# An antibody Fv against a sigma-24 subunit

A tryptophan flanked by charged residues marked the helical site examined here. The target was the RNA polymerase sigma-24 subunit (ECF subfamily) from Odoribacteraceae, and the binder was an antibody Fv.

Target sequence: MQIPDSTICSLLNQGEEKGMEYLFTRYYKPLVLWAASFLNNIPQSEDLVQDFFIRLWEKRTQTSLQATTFKSFLYTSVRNLAFDRMEKKDPLRHATDLKSSDKAWEEYDTLEEEVLARVKNEIDKLPERSRQIMQCIYLQGLHYKETAAKLGISIATVNTLLVNALKKIRQAYPDITQNIILFLLLSDKKR

Starting design: VH: EVQLVQSGAEVKKPGESLKISCKGSGYNDTLYLVGWVRQMPGKGLEWMGIILTGYGIIRYSPSFQGQVTISADKSITTAYLQWSSLKASDTAMYYCARSDGSIPFAYWGQGTLVTVSS VL: DIVMTQTPLSSPVTLGQPASISCRSSQSLLDIGVEIWLSWLQQRPGQPPRLLIYDASNRLSGVPDRFSGSGAGTDFTLKISRVEAEDVGVYYCMQYVQFRGTFGGGTKVEIK

A model of the two together, with the target as the first chain:
């Protein structure tokens, strides 16, 4: 049984060192694997997650952590930090790293199950045309013009339907990224 | 009251090893940052590195990576700075500093003067 | 590494007059969801450094209210509203956003 997010948040908000112990126990390995899916470098990913946890600890009296958003806060923060580091290196490598990490996929699926289920439900509710546009852009990597040509619609229609779809998805998860959308579209193909 | 007391001044020859200490008192927490800072004679302050004591997580400044070793013994609230082979250019004052809650590096030690000469 | 640039290098001041010290970082010290990681230190002659201001503007307990800090992003300022004899020394800005702190080059405040 994993340590509840409510316990971790309560201890961290109170400034208790045990909160950090529980944070490391529950989240260190999954977040390192999550960071590695972007960076393709385990030592750099370990450094990133360690730096994030230290930052969270050092500012604990100034942050009010909420258990209901804690997991998404952690994963979003680590992704944003990883993107910052990718800006300075090689942004093209992150796509291939997503496919190569079986352990990151397993831990990501387990730890984000509630959030992923909500986002997947919103994707499943989208009109067929909106879902087709997302598949063209995120799975196939097509630009708007290519998407419009393939689906036989205007570029303006592609933009409007994509923006509206992303708005709905962001209501379920405000920090949605192309990688999370890619993961969910890929898992639909698994059957 | 939190206090940081550093080990005494050292006079060494090039090539010798040295380990200086920073002992804290007046607190019960075990999870805090300790930083080491160099000040060469007549110069400004330079970060050497930082350690998170409870977990032994260390971050060196690039120019000090591989040049020194930072460590801590949480059972006696002591942080260490260590050289395996001193150079004359290591002659400097060395300070330790400690964070306090959300206040970064609120406490500073008195300094340890290290003199390395032939 | 984040480079911290201080100006001026020396600030001779008439007793009782204000002093102003600038610090500029090579990249933003403001992070999403995280406070500014900028501190100001004072080092009196022959003494260890002493923390004055943390998080750009928060005065440490026991620091006189004539010291104030301001700024965000890349540009920060330490002001002394009325310099006293005990304020002589070197002032440093410091960041530790990535937990590899860096210092500005220092500003010497002295009475002319």
């Amino acid at each position: 049984m994993q340590i509840p997010d409510s316990t971790i948040c309560s201890l961290l908000n109170q400034g208790e060192e045990k909160g950090m112990e529980y944070l490391f126990t529950r989240y260190y390995k999954p977040l390192v694997l999550w960071a590695a899916s972007f960076l393709n470098n385990i030592p750099q990913s370990e450094d990133l997650v360690q730096d994030f946890f230290i930052r969270l600890w050092e500012k604990r009296t100034q942050t009010s952590l909420q258990a209901t958003t804690f997991k998404s806060f952690l994963y979003t923060s680590v992704r944003n930090l990883a993107f910052d580091r990718m800006e300075k290196k090689d942004p093209l490598r992150h796509a291939t790293d997503l496919k190569s990490s079986d352990k990151a996929w397993e831990e990501y699926d387990t730890l984000e199950e509630e959030v992923l289920a909500r986002v997947k439900n919103e994707i499943d509710k989208l009109p067929e045309r909106s879902r087709q546009i997302m598949q063209c852009i995120y799975l196939q990597g097509l630009h708007y013009k290519e998407t419009a040509a393939k689906l036989g619609i205007s570029i303006a229609t592609v933009n409007t339907l994509l923006v509206n779809a992303l708005k709905k998805i962001r209501q379920a998860y405000p920090d949605i990224t192309q990688n999370i959308i890619l993961f969910l579209l890929l898992s639909d193909k698994k059957r | 009251e939190v206090q940081l007391v550093q080990s005494g001044a050292e006079v060494k020859k090039p090539g010798e090893s040295l380990k200086i200490s920073c002992k804290g008192s007046g607190y019960n927490d075990t999870l805090y940052l300790v930083g080491w800072v160099r000040q060469m004679p007549g110069k400004g302050l330079e970060w050497m590195g930082i350690i998170l004591t409870g977990y032994g997580i260390i971050r060196y400044s690039p120019s000090f990576q591989g040049q020194v070793t930072i460590s801590a013994d949480k059972s006696i609230t002591t942080a260490y700075l260590q050289w395996s082979s001193l150079k004359a250019s290591d002659t400097a004052m060395y300070y330790c500093a400690r964070s306090d809650g959300s206040i970064p590096f609120a406490y500073w030690g008195q300094g340890t003067l290290v003199t390395v000469s032939s | 590494d984040i480079v911290m640039t201080q100006t001026p290098l020396s600030s001779p001041v008439t007793l009782g007059q204000p002093a102003s010290i600038s610090c500029r970082s090579s990249q933003s010290l403001l992070d999403i969801g995280v406070e500014i990681w900028l501190s100001w230190l004072q080092q009196r002659p022959g003494q260890p450094p002493r923390l004055l201001i943390y998080d750009a503007s928060n005065r440490l307990s026991g620091v006189p209210d004539r010291f104030s800090g301001s700024g965000a992003g890349t540009d920060f300022t330490l002001k002394i509203s009325r310099v006293e004899a005990e304020d002589v020394g070197v002032y440093y800005c410091m960041q530790y956003v990535q937990f590899r702190g860096t210092f500005g080059g220092g500003t010497k405040v002295e009475i002319k």

All structures were predicted, and every effect described came from a model's rating of the interface, with nothing measured. Numbering runs sequentially along each chain and follows no antibody scheme. Binder residues are marked heavy or light, and each round was compared with the reference, the best design up to that point.

## The acidic face around target Asp47, Asp51 and Glu58

Round 1 changed heavy arginine 59 to leucine, in CDR-H2, and the model rated the variant far less likely to bind. The arginine had formed salt bridges with target Asp47 and Asp51, with hydrogen bonds to Gln50 and the Asp47 backbone. Leucine offers neither charge nor a side-chain donor, which probably explained the loss, although the variant could not be placed reliably enough to read its contacts.

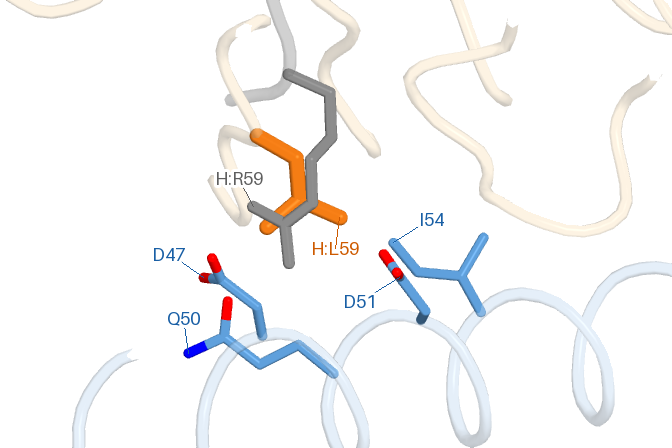
Heavy arginine 59 (gray) to leucine (orange), with target Asp47, Gln50, Asp51 and Ile54 in blue. These views use one predicted model apiece and draw its polar contacts as dashes; the description keeps to bonds found in a majority of the models.

In round 2, heavy serine 99 to lysine, in CDR-H3, made predicted binding much less likely. The serine had hydrogen-bonded to target Glu58. A lysine might seem a natural partner for that glutamate, but no dependable pose emerged, perhaps because the long side chain did not fit where a small hydroxyl had.

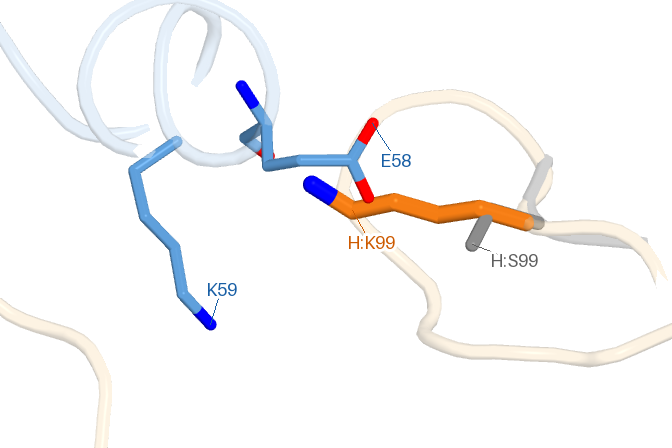
Heavy serine 99 to lysine, overlaid on the reference pose, with target Glu58 and Lys59.

Round 3 took heavy arginine 59 to tyrosine, giving a design far less likely to bind, by the model. Its position on the target was uncertain. Tyrosine is large and can donate a hydrogen bond, so bulk and polarity apparently could not replace a positive charge beside the target's aspartates. The starting design remained the reference.

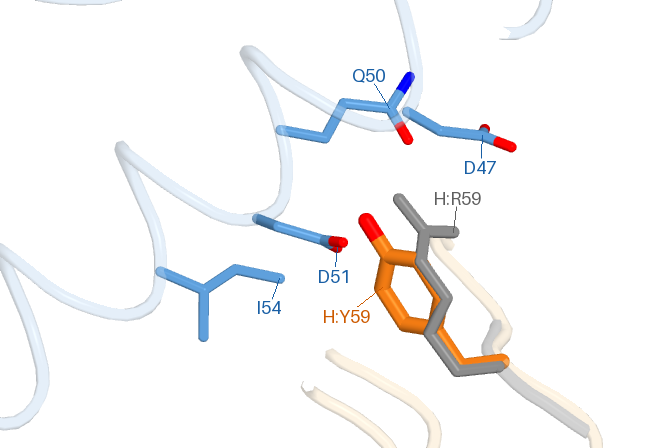
Heavy arginine 59 to tyrosine, with target Asp47, Gln50, Asp51 and Ile54.

Light phenylalanine 99 to valine, in CDR-L3, came in round 4 and raised the modelled likelihood of binding. The ring had rested against target Asp51, Ile54 and Arg55, whereas valine touched only Asp51 and Ile54. A smaller side chain may have sat more easily on this largely charged surface, but the contacts alone did not explain the gain. The edit was carried forward.

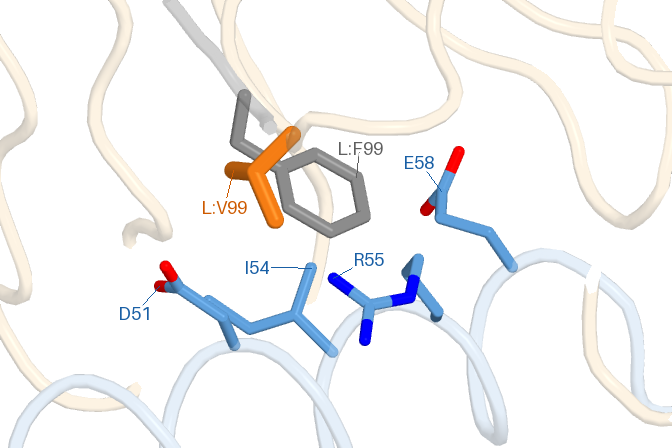
Light phenylalanine 99 to valine, beside target Asp51, Ile54, Arg55 and Glu58.

## Target Glu17 and the nonpolar patch at Trp57

Round 5 changed heavy threonine 30 to arginine, in CDR-H1, and binding became far less likely in the prediction. Threonine had hydrogen-bonded to target Glu17 through both backbone and side chain. Arginine kept only the backbone bond and formed no salt bridge, suggesting that a short, well-placed hydroxyl suited this glutamate better than an opposite charge on a long arm.

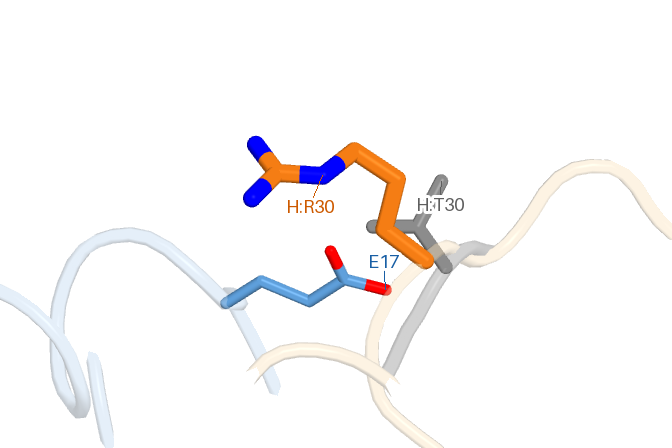
Heavy threonine 30 to arginine, with target Glu17.

With heavy leucine 52 to phenylalanine, in CDR-H2, round 6 produced a design the model considered more likely to bind. Leucine had reached only target Ile54, while the ring also lay against Met20 and Trp57. Fuller coverage of this nonpolar patch probably outweighed the packing lost between light Asp31 and target Arg55. The reference now carried heavy Phe52 along with light Val99.

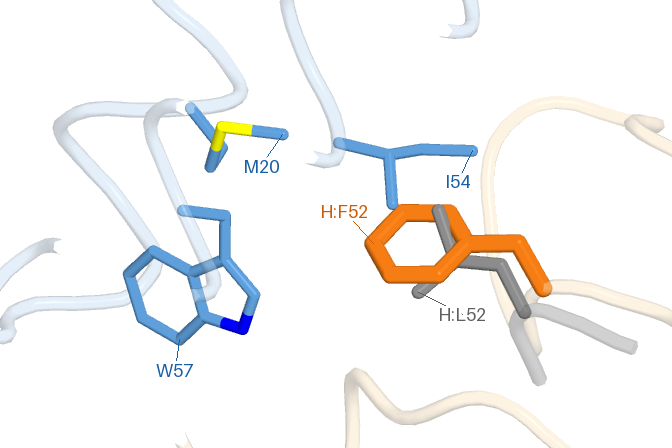
Heavy leucine 52 to phenylalanine, with target Met20, Ile54 and Trp57.

## CDR-H2 along target Gln50, Asp47 and Phe24

Round 7, heavy isoleucine 57 to threonine, lowered the predicted chance of binding. Isoleucine had packed against target Gln50 and Ile54, and threonine retained only Ile54. Light Asp55 gained a hydrogen bond to target Gln62, but heavy Asp29 came near the similarly charged target Glu17. The shorter, more polar side chain seemed to cover too little of the helix.

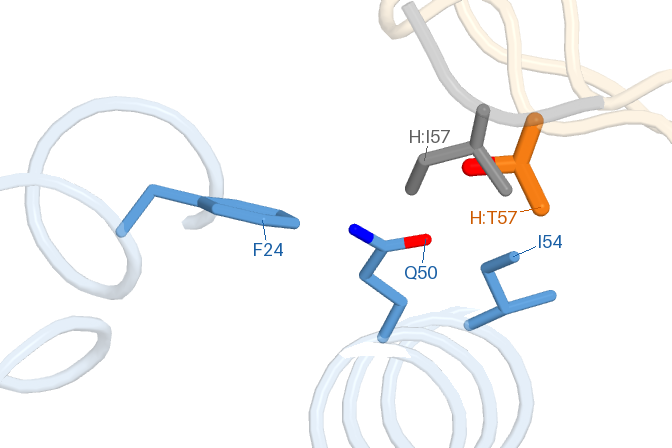
Heavy isoleucine 57 to threonine, with target Phe24, Gln50 and Ile54.

Round 8 applied heavy arginine 59 to tyrosine to the updated reference, and the model again found binding far less likely. This time the contacts could be read: tyrosine leaned on target Ile54, and the salt bridges to Asp47 and Asp51 and the hydrogen bond to Gln50 were gone. Heavy Asp29 also approached target Glu17. Together with rounds 1 and 3, this pointed to charge pairing as the arginine's main contribution.

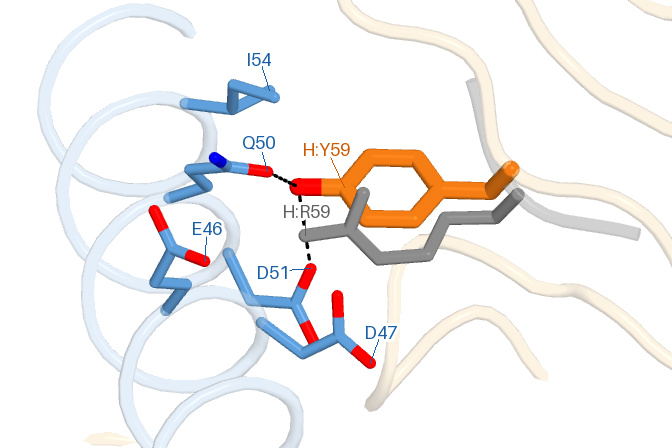
Heavy arginine 59 to tyrosine, with target Glu46, Asp47, Gln50, Asp51 and Ile54.

In round 9, heavy tyrosine 55 to leucine left the design less likely to bind, by the model. Tyrosine had lain against target Phe24, and leucine kept that contact while adding Met20. The extra packing did not account for a decline; possibly an aromatic ring matched the target phenylalanine better than an aliphatic chain did. The reference was unchanged.

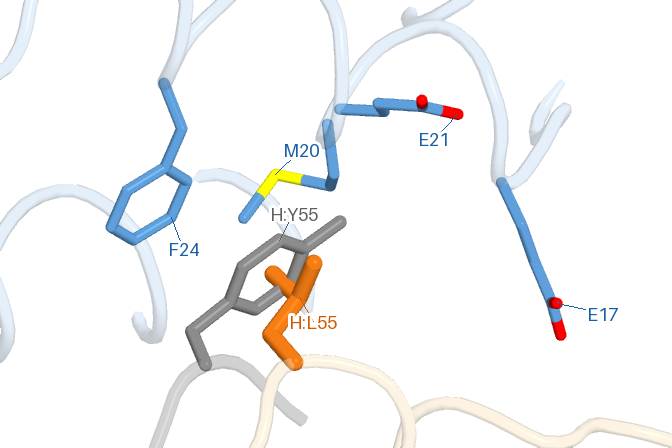
Heavy tyrosine 55 to leucine, among target Glu17, Met20, Glu21 and Phe24.

## CDR-H3 beside target Arg60

Round 10 changed heavy glycine 101 to asparagine, and the variant was predicted to be more likely to bind. Glycine had only grazed target Glu58 and Arg60, whereas asparagine hydrogen-bonded to Arg60. Next door, heavy Ser102 gained hydrogen bonds to the target backbone at Glu58 and Arg60, so the amide may have helped seat the loop. Although heavy Asp29 moved close to target Glu17, heavy Asn101 joined the reference.

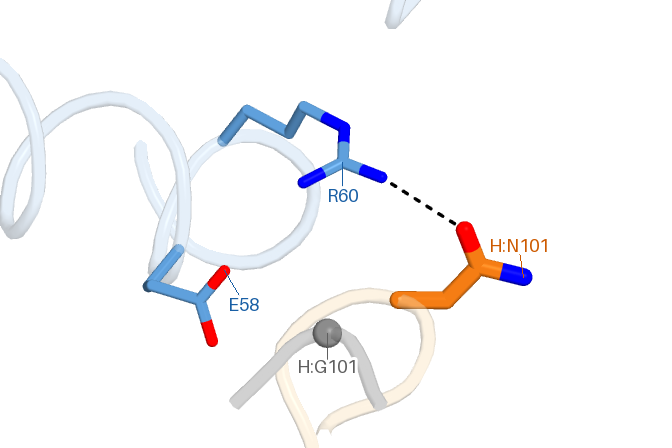
Heavy glycine 101 to asparagine, with target Glu58 and Arg60.

## The heavy-chain loops around target Trp57, Glu17 and Arg60

Round 11 returned heavy phenylalanine 52 to leucine, which the model judged less likely to bind. Contact with target Met20 and Trp57 disappeared, leaving only Ile54. This mirrored round 6 and suggested that the ring's reach still mattered with heavy Asn101 present.

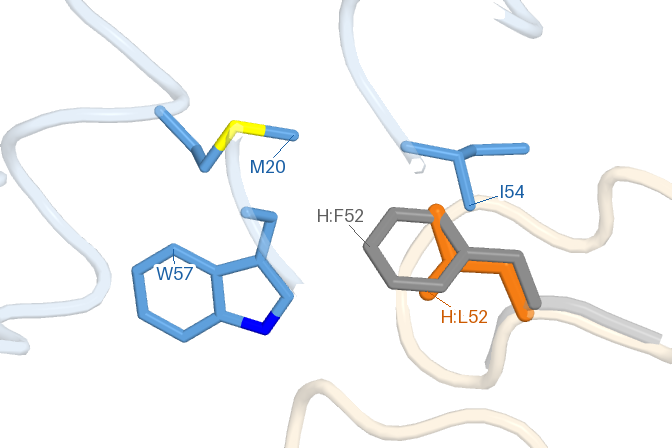
Heavy phenylalanine 52 to leucine, with target Met20, Ile54 and Trp57.

Heavy threonine 30 to isoleucine, in round 12, reduced the computed likelihood of binding. Isoleucine merely packed against target Glu17, and the hydrogen bonds to that glutamate from heavy position 30 and the heavy Leu31 backbone were lost. So was the bond from heavy Ser102 to the target Arg60 backbone. New salt bridges, from heavy Asp29 to target Arg60 and heavy Lys74 to target Glu17, did not make up the difference. Since isoleucine shares threonine's branching, the missing hydroxyl was the likely cause, consistent with round 5.

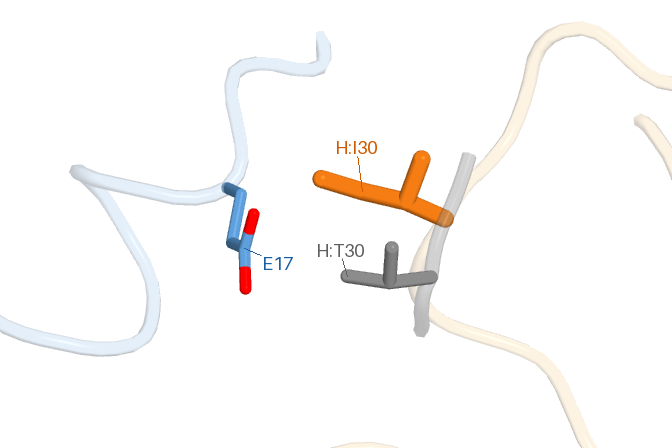
Heavy threonine 30 to isoleucine, with target Glu17.

Round 13 took heavy phenylalanine 52 to isoleucine, and by the model the result was far less likely to bind. Like leucine, isoleucine touched target Ile54 but missed Met20 and Trp57. Hydrogen bonds also vanished between heavy Ser102 and the target Arg60 backbone, and between light Asp55 and target Gln62. Branching close to the backbone may have disturbed the wider fit, which would explain a steeper fall than with leucine.

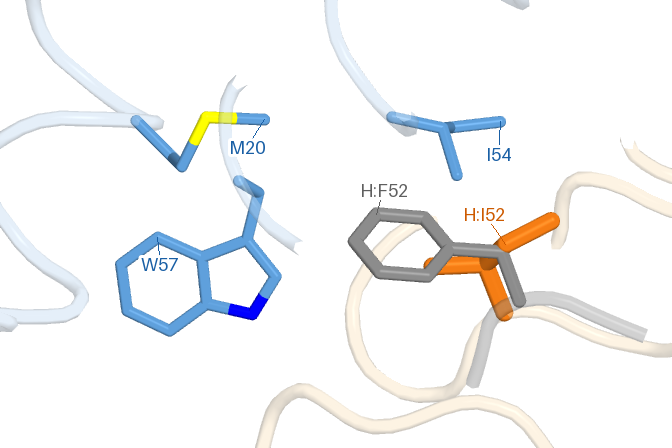
Heavy phenylalanine 52 to isoleucine, with target Met20, Ile54 and Trp57.

After heavy leucine 31 to isoleucine, the CDR-H1 edit of round 14, predicted binding was about as likely as before. Both residues packed against target Glu17 and Trp57 and hydrogen-bonded to them through the binder's backbone. Isoleucine gave up target Met20, while light Glu35 picked up contact with target Lys59. The swap was probably tolerated because the backbone bonds survived. The reference kept leucine.

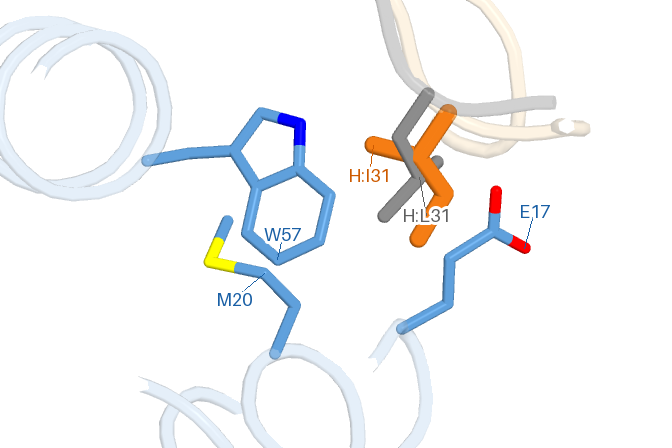
Heavy leucine 31 to isoleucine, with target Glu17, Met20 and Trp57.

Round 15 changed heavy asparagine 101 to tryptophan, making binding less likely according to the model. The indole spread over target Gly15, Arg60 and Thr61 but did not keep asparagine's hydrogen bond to Arg60. Heavy Ser102 lost its bonds to the target backbone at Arg60 and Thr61, as did light Asp55 its bond to target Gln62. Added surface seemed a poor exchange for this polar network, and asparagine stayed.

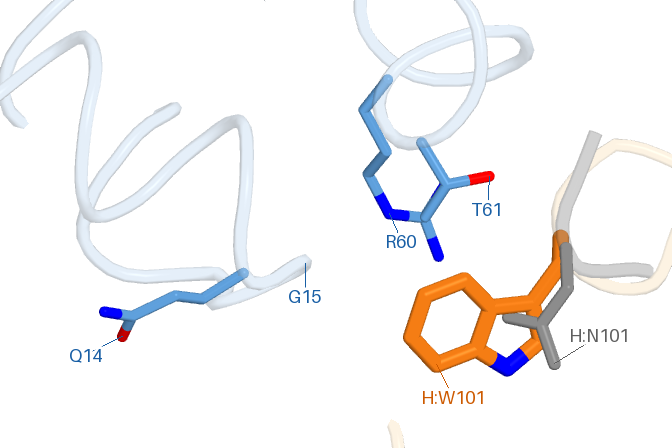
Heavy asparagine 101 to tryptophan, with target Gln14, Gly15, Arg60 and Thr61.

## The interface as a whole

The best design was the round 10 variant, which combined light phenylalanine 99 to valine, heavy leucine 52 to phenylalanine and heavy glycine 101 to asparagine. By the model it was far more likely to bind than the starting design, and its interface was predicted with confidence.

Final design: VH: EVQLVQSGAEVKKPGESLKISCKGSGYNDTLYLVGWVRQMPGKGLEWMGIIFTGYGIIRYSPSFQGQVTISADKSITTAYLQWSSLKASDTAMYYCARSDNSIPFAYWGQGTLVTVSS VL: DIVMTQTPLSSPVTLGQPASISCRSSQSLLDIGVEIWLSWLQQRPGQPPRLLIYDASNRLSGVPDRFSGSGAGTDFTLKISRVEAEDVGVYYCMQYVQVRGTFGGGTKVEIK

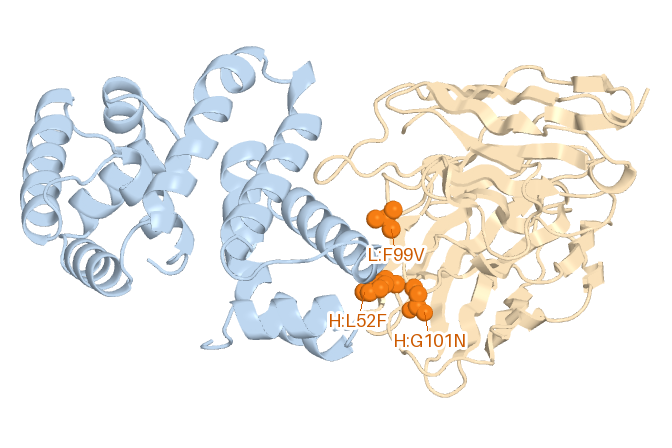
The final complex, with the target in pale blue, the binder in pale orange and side chains that differ from the start as orange spheres.

The predictions favored aromatic packing on the target's nonpolar patch, surrounded by closely matched polar contacts. Phenylalanine at heavy 52 spanned target Met20, Ile54 and Trp57, supported by tyrosine at heavy 55 against target Phe24 and isoleucine at heavy 57 against target Gln50 and Ile54. Heavy 31 accepted leucine or isoleucine, and light 99 did better with valine than with phenylalanine.

Among the polar positions, the model preferred arginine at heavy 59 for target Asp47 and Asp51, and small hydroxyl side chains at heavy 30 and 99 for target Glu17 and Glu58, respectively. Asparagine at heavy 101 suited target Arg60. The largest predicted penalties came from removing the charge at heavy 59, placing isoleucine at heavy 52, or replacing either hydroxyl with a long basic side chain, even beside a glutamate. Trading hydrogen bonds for nonpolar bulk at heavy 30 or 101 was also disfavored.